# Designing a nanobody against a DnaJ-related protein from Oceanospirillaceae

A lone histidine sits among the leucines and aromatic residues of a largely helical site on the target, a DnaJ-related protein N-terminal domain-containing protein from Oceanospirillaceae.

The target sequence, which may be a single domain of that protein: MINPLLPEVLRYLRAHADESMTEYDLMQGLQRRHLFDDIDGNGLLALFRKHFLIMNALYDLQEVLWEEEHRVLDISPLHIELHADRTAGGDAGPDWYPELSEYYLDWRWFETTTEADVQDLMAGFWQRLKNTSTH

The starting nanobody (VHH): QLQLVESGGGLVQAGGSMRLSCAASGTSLIAVMGWHRQAPGKQRELVARILGKSTYYDDSVKGRFTISRDNTKNTVYLQMNSLKVEDTAVYYCAAFDPFEAFLSGEPPPYWGQGTQVTVSS

The two are predicted to dock like this:
Amino acid sequence: MINPLLPEVLRYLRAHADESMTEYDLMQGLQRRHLFDDIDGNGLLALFRKHFLIMNALYDLQEVLWEEEHRVLDISPLHIELHADRTAGGDAGPDWYPELSEYYLDWRWFETTTEADVQDLMAGFWQRLKNTSTH
Amino acid sequence: QLQLVESGGGLVQAGGSMRLSCAASGTSLIAVMGWHRQAPGKQRELVARILGKSTYYDDSVKGRFTISRDNTKNTVYLQMNSLKVEDTAVYYCAAFDPFEAFLSGEPPPYWGQGTQVTVSS
């Protein structure tokens, strides 16, 4: 499957090169350009799908930008930044959970996650907020 | 209501083997599972993580420990071979979901209660 967000995500990253942004900033930018009109609803499943499409595009572009341009794309919820390679030898820097590229590049997660799945996660999220005594 | 329950710890002689298990309940949407450990007087450190077929190991355990996951039982395992006295620690199961991290800005993992592993010389 080809991610319909790829051209606009790439354009946005290049327009904001060397600037850190949050995933929420990027999502708002794409929403303003009507790139999520095909996602029905305003609930948690819709939010999950928008998140997944954005992260899928970011990890796909990360490989291309490194291989084709030797540019580094940092990817985390609070820090997305396209920048020049800062390390000797031109190596790409690691992501916050490098194994997450396998997750987000696997469209089966997008295709099989249900409203019930995200509601189960939300129940656990509220439990964590109530039990905030952990580090 | 995610809950993580560890089992399999105990006392073992150096050079021996042990298998830890961690069962997750309360949700089916858990992307990353793993193990951390905390030795007396030290900070908790990552030992191993698994997501799908992708794994990560701390350098101190590579080649001796193997992480695996049974998604049908939502259970992660840590097979520990060639155990050393330095492996003595409380081992904690951890679970992490990237969508929850997006919602809340990289929260700490969910933790189990911990299981003691003691390696005697």
């Amino acid at each position: 499957m080809i991610n319909p967000l790829l051209p606009e995500v790439l354009r946005y990253l290049r327009a904001h090169a060397d600037e850190s942004m949050t995933e929420y900033d990027l999502m708002q930018g794409l929403q303003r350009r009507h790139l999520f009109d095909d996602i029905d609803g305003n609930g948690l499943l819709a939010l999950f799908r928008k998140h997944f499409l954005i992260m899928n595009a970011l990890y796909d572009l990360q490989e291309v930008l490194w291989e084709e341009e030797h540019r580094v794309l940092d990817i985390s919820p609070l820090h997305i930044e396209l920048h020049a390679d800062r390390t000797a030898g031109g190596d790409a820097g690691p992501d916050w959970y490098p194994e997450l590229s396998e997750y987000y590049l696997d469209w089966r997660w997008f295709e099989t996650t249900t409203e019930a799945d995200v509601q189960d996660l939300m129940a656990g999220f509220w439990q964590r907020l109530k039990n905030t005594s952990t580090h | 209501q995610l809950q993580l329950v560890e089992s399999g710890g105990g006392l073992v002689q150096a050079g021996g083997s042990m298998r830890l298990s961690c069962a997750a309940s309360g949700t089916s949407l858990i992307a990353v599972m793993g193990w951390h450990r905390q030795a007396p007087g030290k900070q908790r450190e990552l030992v191993a993580r698994i997501l799908g077929k992708s794994t990560y190991y701390d350098d101190s355990v590579k080649g001796r420990f193997t992480i695996s996951r049974d998604n049908t039982k939502n259970t992660v395992y840590l097979q520990m071979n060639s155990l050393k006295v330095e492996d003595t620690a409380v081992y904690y199961c951890a679970a992490f979901d990237p969508f929850e991290a997006f919602l809340s800005g990289e929260p700490p993992p969910y933790w189990g209660q911990g299981t003691q592993v003691t390696v005697s010389s």

All structures and binding changes here are computed predictions, not laboratory observations. Numbering is sequential along each chain and follows no antibody scheme. Substitutions are always in the binder, and each variant is built from and compared with the working design, meaning the best so far.

1. Changing Leu51 to Met in CDR2 and Phe99 to Gln in CDR3 is likely a setback. Neither the starting design nor this variant can be placed reliably on the target, so contacts cannot explain the result. Chemically, a branched side chain becomes more flexible and an aromatic ring becomes a polar amide. The starting sequence remains the working design.

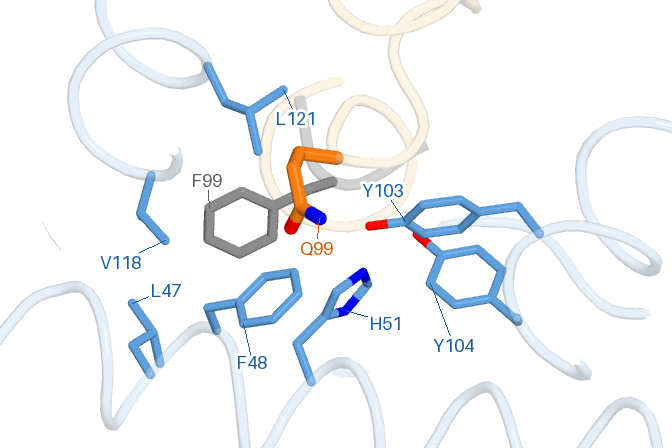
Phe99 to Gln, with the old side chain gray, the new one orange, and target residues including Leu47, Phe48 and His51 blue. In every panel, a dashed line is a polar contact in that particular model; a bond that most other predictions lack is treated as absent in the text.

2. For Leu51 to Tyr in CDR2 with Pro107 to Trp in CDR3, the prediction is reduced binding. Both substitutions add large rings, and losing proline frees the backbone. With no dependable arrangement of the complex before or after, the cause stays open. Neither is kept.

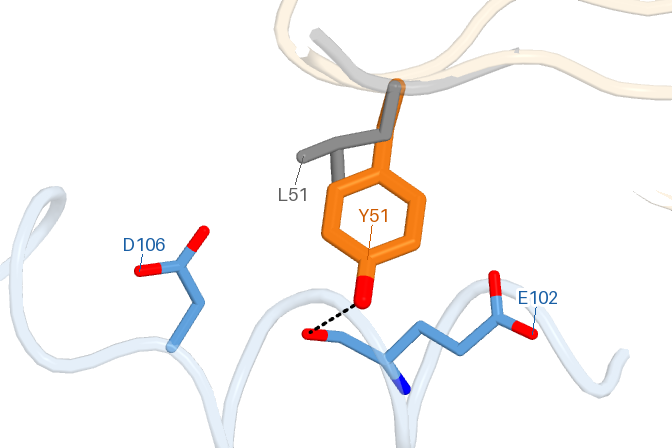
Leu51 to Tyr with target Glu102 and Asp106, the old binder overlaid on the new pose.

3. Here Gly52 to Ser in CDR2 and Phe102 to Glu in CDR3 are examined, and predicted binding is diminished. The pair removes a flexible glycine and exchanges a hydrophobic ring for a negative charge. The binder's placement is still uncertain, so no particular contact can be blamed, and the working design stands.

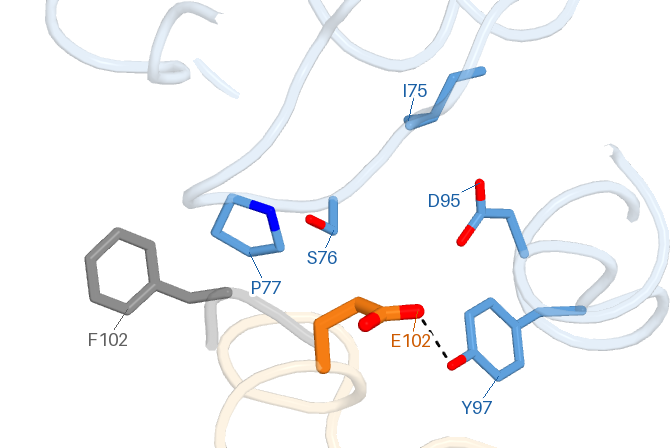
Phe102 to Glu with target Pro77, Asp95 and Tyr97, the old binder overlaid on the new pose.

4. With Ser104 to Val and Glu106 to Asp, both in CDR3, modelled binding improves. The nanobody now takes up a well-defined position, with its Val104 against target Phe125, while its Asp106 makes no lasting contact. A small hydrophobic branch plausibly suits that ring better than a hydroxyl does, though the shorter acid could also help by influencing the loop. Both substitutions enter the working design.

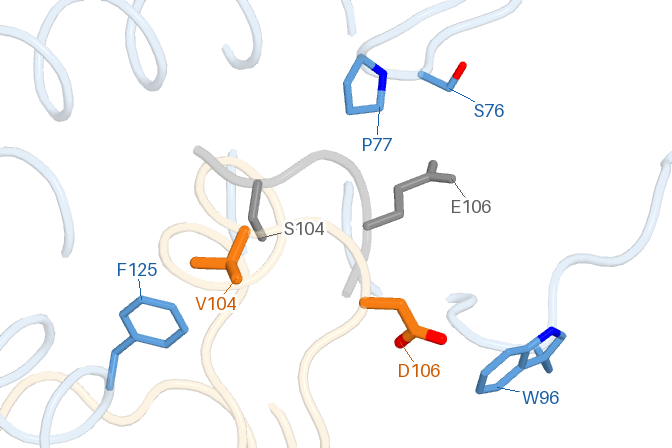
Ser104 to Val and Glu106 to Asp, with target Ser76, Pro77, Trp96 and Phe125.

5. In the variant with Ala31 to Ile in CDR1 and Phe102 to Leu in CDR3, predicted recognition of the target is far poorer than in the working design. Beforehand, binder Ala31 nestles against target Tyr103 and Trp109, and binder Phe102 lies against target Glu23, Leu47 and the histidine, His51. Afterwards the complex is no longer well defined. Isoleucine may crowd a space suited to a methyl group, or leucine may cover too little of the ring's footprint. Both are discarded.

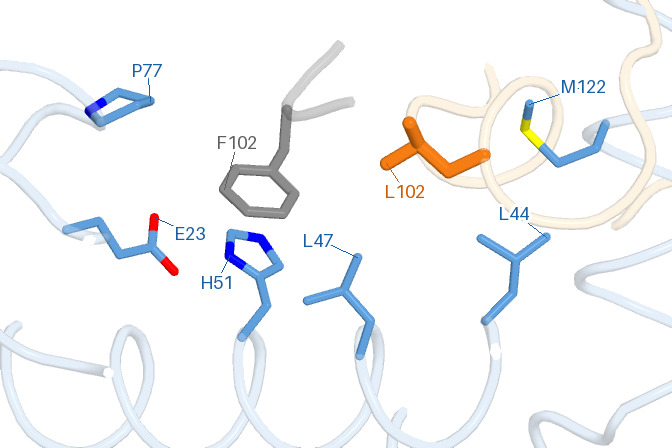
Phe102 to Leu with target Glu23, Leu47 and His51, the variant overlaid on the earlier design's pose.

6. Ser54 to Arg in CDR2, paired with Glu100 to Gly in CDR3, is likely a step backward. Binder Ser54 rests on target Glu99 and hydrogen-bonds to target Glu102, including through the backbone, while binder Glu100 forms a salt bridge with target Arg128. The variant has no reliable placement and is dropped. Arginine looks attractive beside acidic residues, but it may be too long to preserve serine's close hydrogen bonding, and glycine may loosen CDR3.

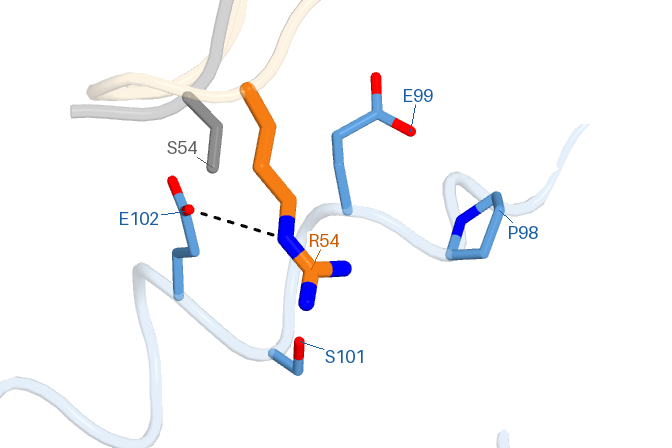
Ser54 to Arg, with target Pro98, Glu99, Ser101 and Glu102.

7. For Ser54 to Arg combined with Pro109 to Glu in CDR3, the prediction is greatly reduced binding. The hydrogen-bonding serine is again replaced, and binder Pro109, which only grazes target Arg128, becomes an acid. Each new charge is opposite to one nearby on the target, yet no clear binding arrangement emerges. The repeated loss casts suspicion on binder Arg54 without isolating it. The working design is unchanged.

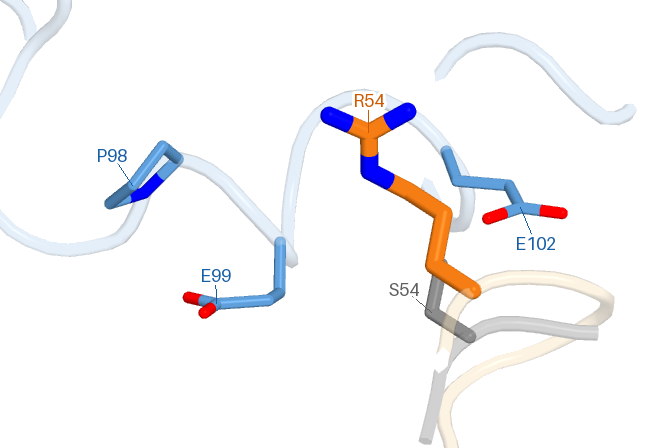
Ser54 to Arg, with target Pro98, Glu99 and Glu102.

8. Here the substitutions are Leu103 to Val and Tyr110 to Gln in CDR3, and computed binding is diminished. Binder Leu103 meets target Met122, while binder Tyr110 both lies against and hydrogen-bonds to target Arg128. Valine has less reach, and glutamine offers hydrogen bonding without a broad ring, so either could weaken the packing. The variant's position is too uncertain to tell, and it is set aside.

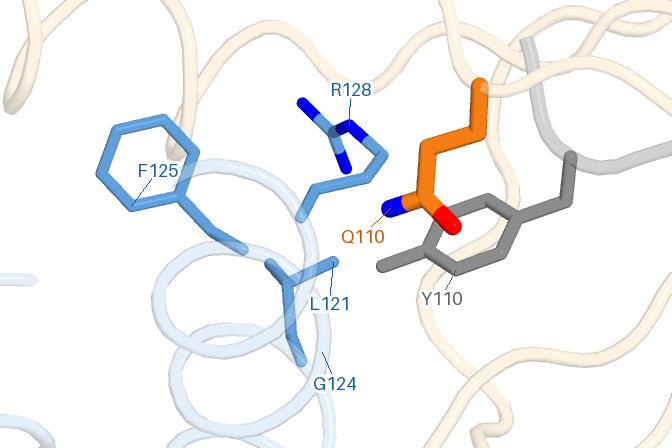
Tyr110 to Gln, with target Leu121, Gly124, Phe125 and Arg128.

9. With Glu100 to Leu and Pro109 to Ala in CDR3, predicted binding improves. Binder position 100 gives up its salt bridge to target Arg128 and instead packs against target Leu121 and Phe125. Binder Ala109, like the proline before it, only brushes that arginine. Exposed salt bridges compete with water, so covering hydrophobic surface may be worth more here, although the freer backbone at alanine could also contribute. Both are carried forward.

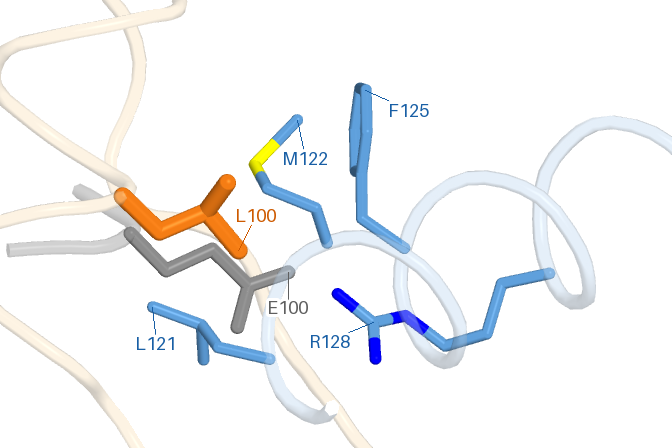
Glu100 to Leu, with target Leu121, Met122, Phe125 and Arg128.

10. In the variant with Arg49 to Tyr in CDR2 and Phe102 to Leu, recognition is predicted to be far poorer. In the working design, binder Arg49 leans on target Tyr97 and forms a salt bridge with target Glu99, and binder Phe102 contacts target Glu23, Met27, Leu47 and His51. Tyrosine cannot supply the charge, nor leucine the flat ring, and either loss might explain why the variant finds no settled position. Neither is retained.

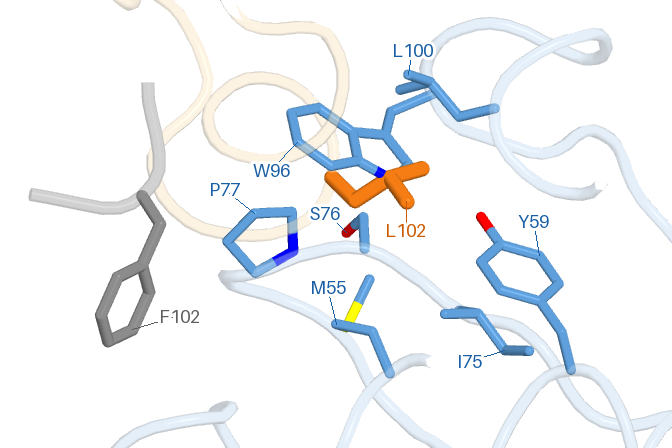
Phe102 to Leu with target Met55, Tyr59, Pro77 and Trp96, the variant overlaid on the earlier design's pose.

11. Leu29 to Ala in CDR1, together with Asp97 to Ser in CDR3, is likely an improvement. Binder Leu29 touches target Thr113, Asp117, Val118 and Leu121, whereas alanine keeps only Asp117. Its neighbours gain, however: binder Thr27 hydrogen-bonds to target Asp117, and binder Ile30 reaches target Leu121. Binder Ser97 packs against that same leucine, as the aspartate does before the change. A smaller side chain may let CDR1 settle differently, and a neutral one may sit more comfortably beside leucine. Both join the working design.

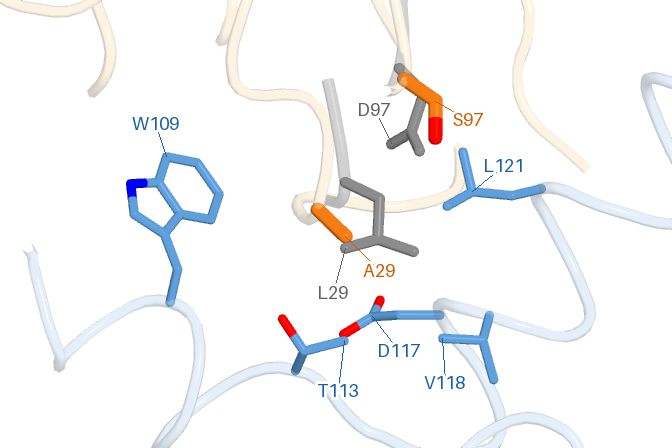
Leu29 to Ala and Asp97 to Ser, with target Trp109, Thr113, Asp117, Val118 and Leu121.

12. For Gly52 to Val in CDR2 with Pro108 to Phe in CDR3, the prediction is essentially unchanged binding. Binder Val52 skims target Glu102, as glycine does, and also target Trp109. Binder Phe108 reaches target Phe125 and Arg128, where proline has no stable contact. Meanwhile binder Pro98 loses target Trp96, and binder Pro107 loses target Asp95. The gains and losses may cancel, and the working design stays as it is.

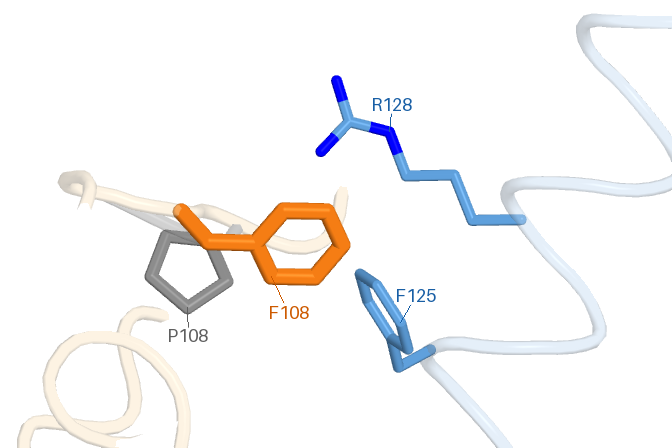
Pro108 to Phe, with target Phe125 and Arg128.

13. Here Arg49 to Trp and Tyr56 to Leu, both in CDR2, are examined, and expected binding is sharply diminished. Binder Tyr56 has only a glancing contact with target Glu99, whereas binder Arg49 pairs with that acid and packs against target Tyr97. The variant cannot be positioned with confidence and is rejected. Both aromatic replacements of the arginine accompany large losses, which suggests that its charge matters, though neither is tested alone.

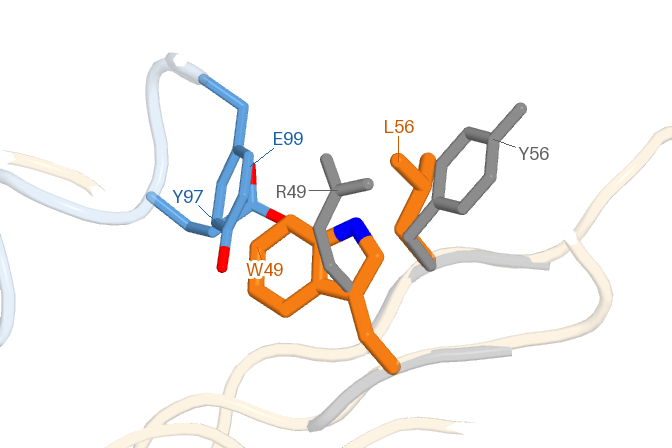
Arg49 to Trp and Tyr56 to Leu with target Tyr97 and Glu99, the variant overlaid on the earlier design's pose.

14. With Gly52 to Val in CDR2 and Phe96 to Gly in CDR3, modelled binding suffers. Binder Phe96 packs against target Trp96 and Leu100, while glycine merely grazes target Trp96 and Tyr97. The valine again makes only light contact. Binder Leu103 gains target Met122, but binder Arg49, Leu51 and Pro98 lose their packing against target Tyr97, Leu100 and Trp96, respectively. That side of the interface appears to loosen, and the pair is not adopted.

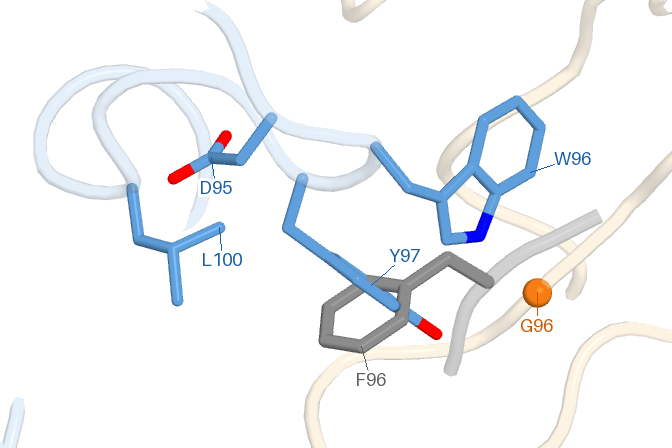
Phe96 to Gly, with target Asp95, Trp96, Tyr97 and Leu100.

15. In the variant combining Phe96 to Gly with Pro108 to Phe, predicted recognition is improved over the working design. The substituted residues explain little: binder Gly96 trades the ring's packing for a faint touch on target Leu121, and binder position 108 has no steady contact before or after. Elsewhere, binder Leu103 gains target Leu44 and Met122, while binder Ile30, Arg49 and Leu51 lose some packing, and framework Arg44 comes near the like-charged target Arg128. CDR3 may be reseating itself. Both substitutions are kept. Each fares less well when paired with Gly52 to Val, so that valine may be a liability, or these two may depend on each other.

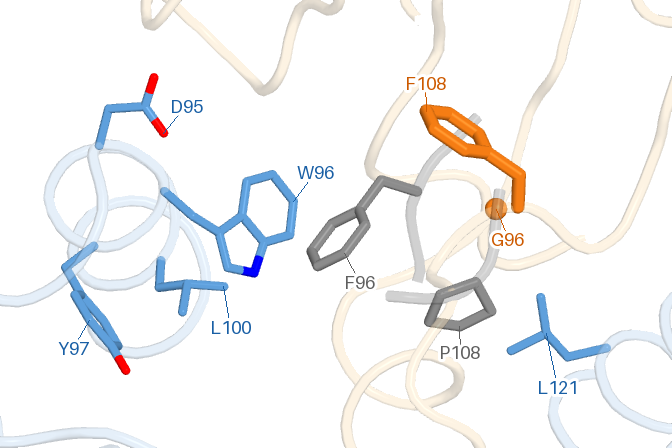
Phe96 to Gly and Pro108 to Phe, with target Asp95, Trp96, Tyr97, Leu100 and Leu121.

16. Ser54 to Gly in CDR2 with Ala109 to Lys in CDR3 is likely a setback. Glycine loses serine's hydrogen bonds to target Glu102 and keeps only slight contact with it and target Glu99. Lysine packs against target Leu121, as alanine does. Some packing is gained elsewhere and the like-charged arginines separate, but binder Phe102 exchanges target Leu47 for Met55, and binder Leu103 loses target Leu44. The missing hydrogen bonds are a plausible cause, in keeping with the arginine variants at binder position 54. Neither substitution is kept.

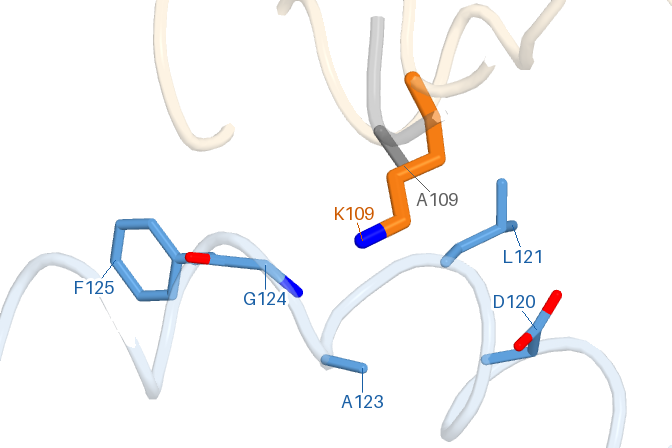
Ala109 to Lys, with target Asp120, Leu121, Ala123, Gly124 and Phe125.

17. For Tyr56 to Arg in CDR2 with Phe102 to Leu, the prediction is reduced binding. Binder Arg56 replaces a marginal contact with target Glu99 by a hydrogen bond to the backbone of target Asp95. Binder Leu102 keeps target His51 and picks up Pro77, but lacks the ring's contacts with target Glu23 and Leu47. Binder Pro98 and Leu103 also lose target Tyr104 and Leu44, respectively. The new hydrogen bond apparently cannot offset the thinner packing, and the working design stands.

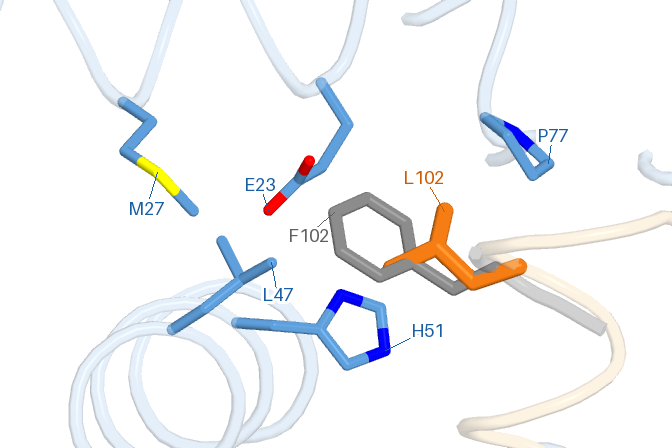
Phe102 to Leu, with target Glu23, Met27, Leu47, His51 and Pro77.

18. Here Pro98 to Val and Leu100 to Phe in CDR3 are examined, and predicted binding is greatly diminished. Locally, little seems amiss: valine keeps proline's contacts with target Leu100, Tyr103 and Tyr104, and phenylalanine adds target Leu121 and Met122 to Phe125. Binder Ala109 also reaches target Phe125. However, binder Phe99, Phe102 and Leu103 lose target Val118, Leu47 and Leu44, respectively. Added bulk or the loss of proline's rigidity may displace the loop from its hydrophobic seat. The variant is discarded.

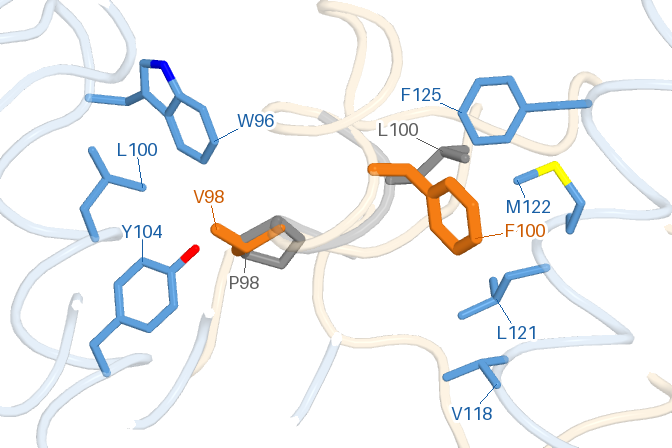
Pro98 to Val and Leu100 to Phe, with target residues including Leu100, Tyr104, Leu121, Met122 and Phe125.

The best design overall is variant 15, which has a confidently modelled interface and is predicted to bind far better than the start. It carries Leu29 to Ala, Phe96 to Gly, Asp97 to Ser, Glu100 to Leu, Ser104 to Val, Glu106 to Asp, Pro108 to Phe and Pro109 to Ala.

Its sequence: QLQLVESGGGLVQAGGSMRLSCAASGTSAIAVMGWHRQAPGKQRELVARILGKSTYYDDSVKGRFTISRDNTKNTVYLQMNSLKVEDTAVYYCAAGSPFLAFLVGDPFAYWGQGTQVTVSS

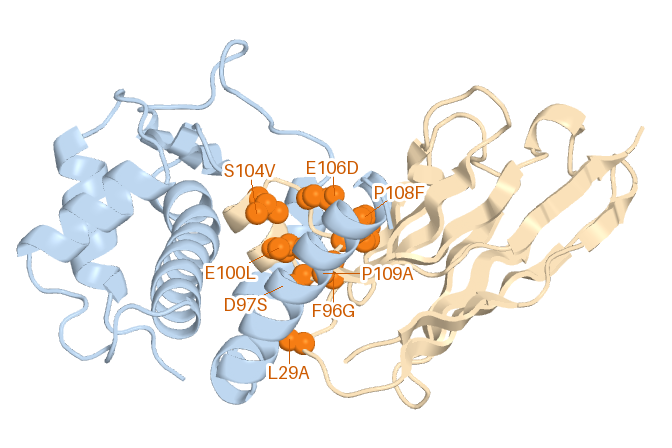
The final complex, with the target pale blue, the binder pale orange, and side chains that differ from the start as orange spheres.

Against this target, the predictions favor a hydrophobic CDR3 fitted closely to the helices. Binder Phe99 and Phe102 supply rings around target Leu47 and His51, and binder Pro98 lies against target Leu100, Tyr103 and Tyr104. Aliphatic side chains cover the adjoining surface, with binder Leu103 on target Leu44 and Met122, and binder Leu100 and Val104 on target Phe125. Binder Tyr110 adds packing and hydrogen bonds to the backbone of target Asp120 and Leu121.

At the acidic edge of the site, the predictions favor specific polar partners: binder Arg49 for target Glu99, and the short hydroxyl side chain of binder Ser54 for target Glu102. Small residues suit binder positions 29, 31, 52, 97 and 109, and binder Gly96 is favored in combination with Phe108.

They disfavor replacing binder Phe102, putting aromatics in place of Arg49, removing the hydrogen bonding of Ser54, and gaining local contacts at the expense of the central CDR3 packing. Because every variant changes two residues, each of these preferences for a single position remains an inference.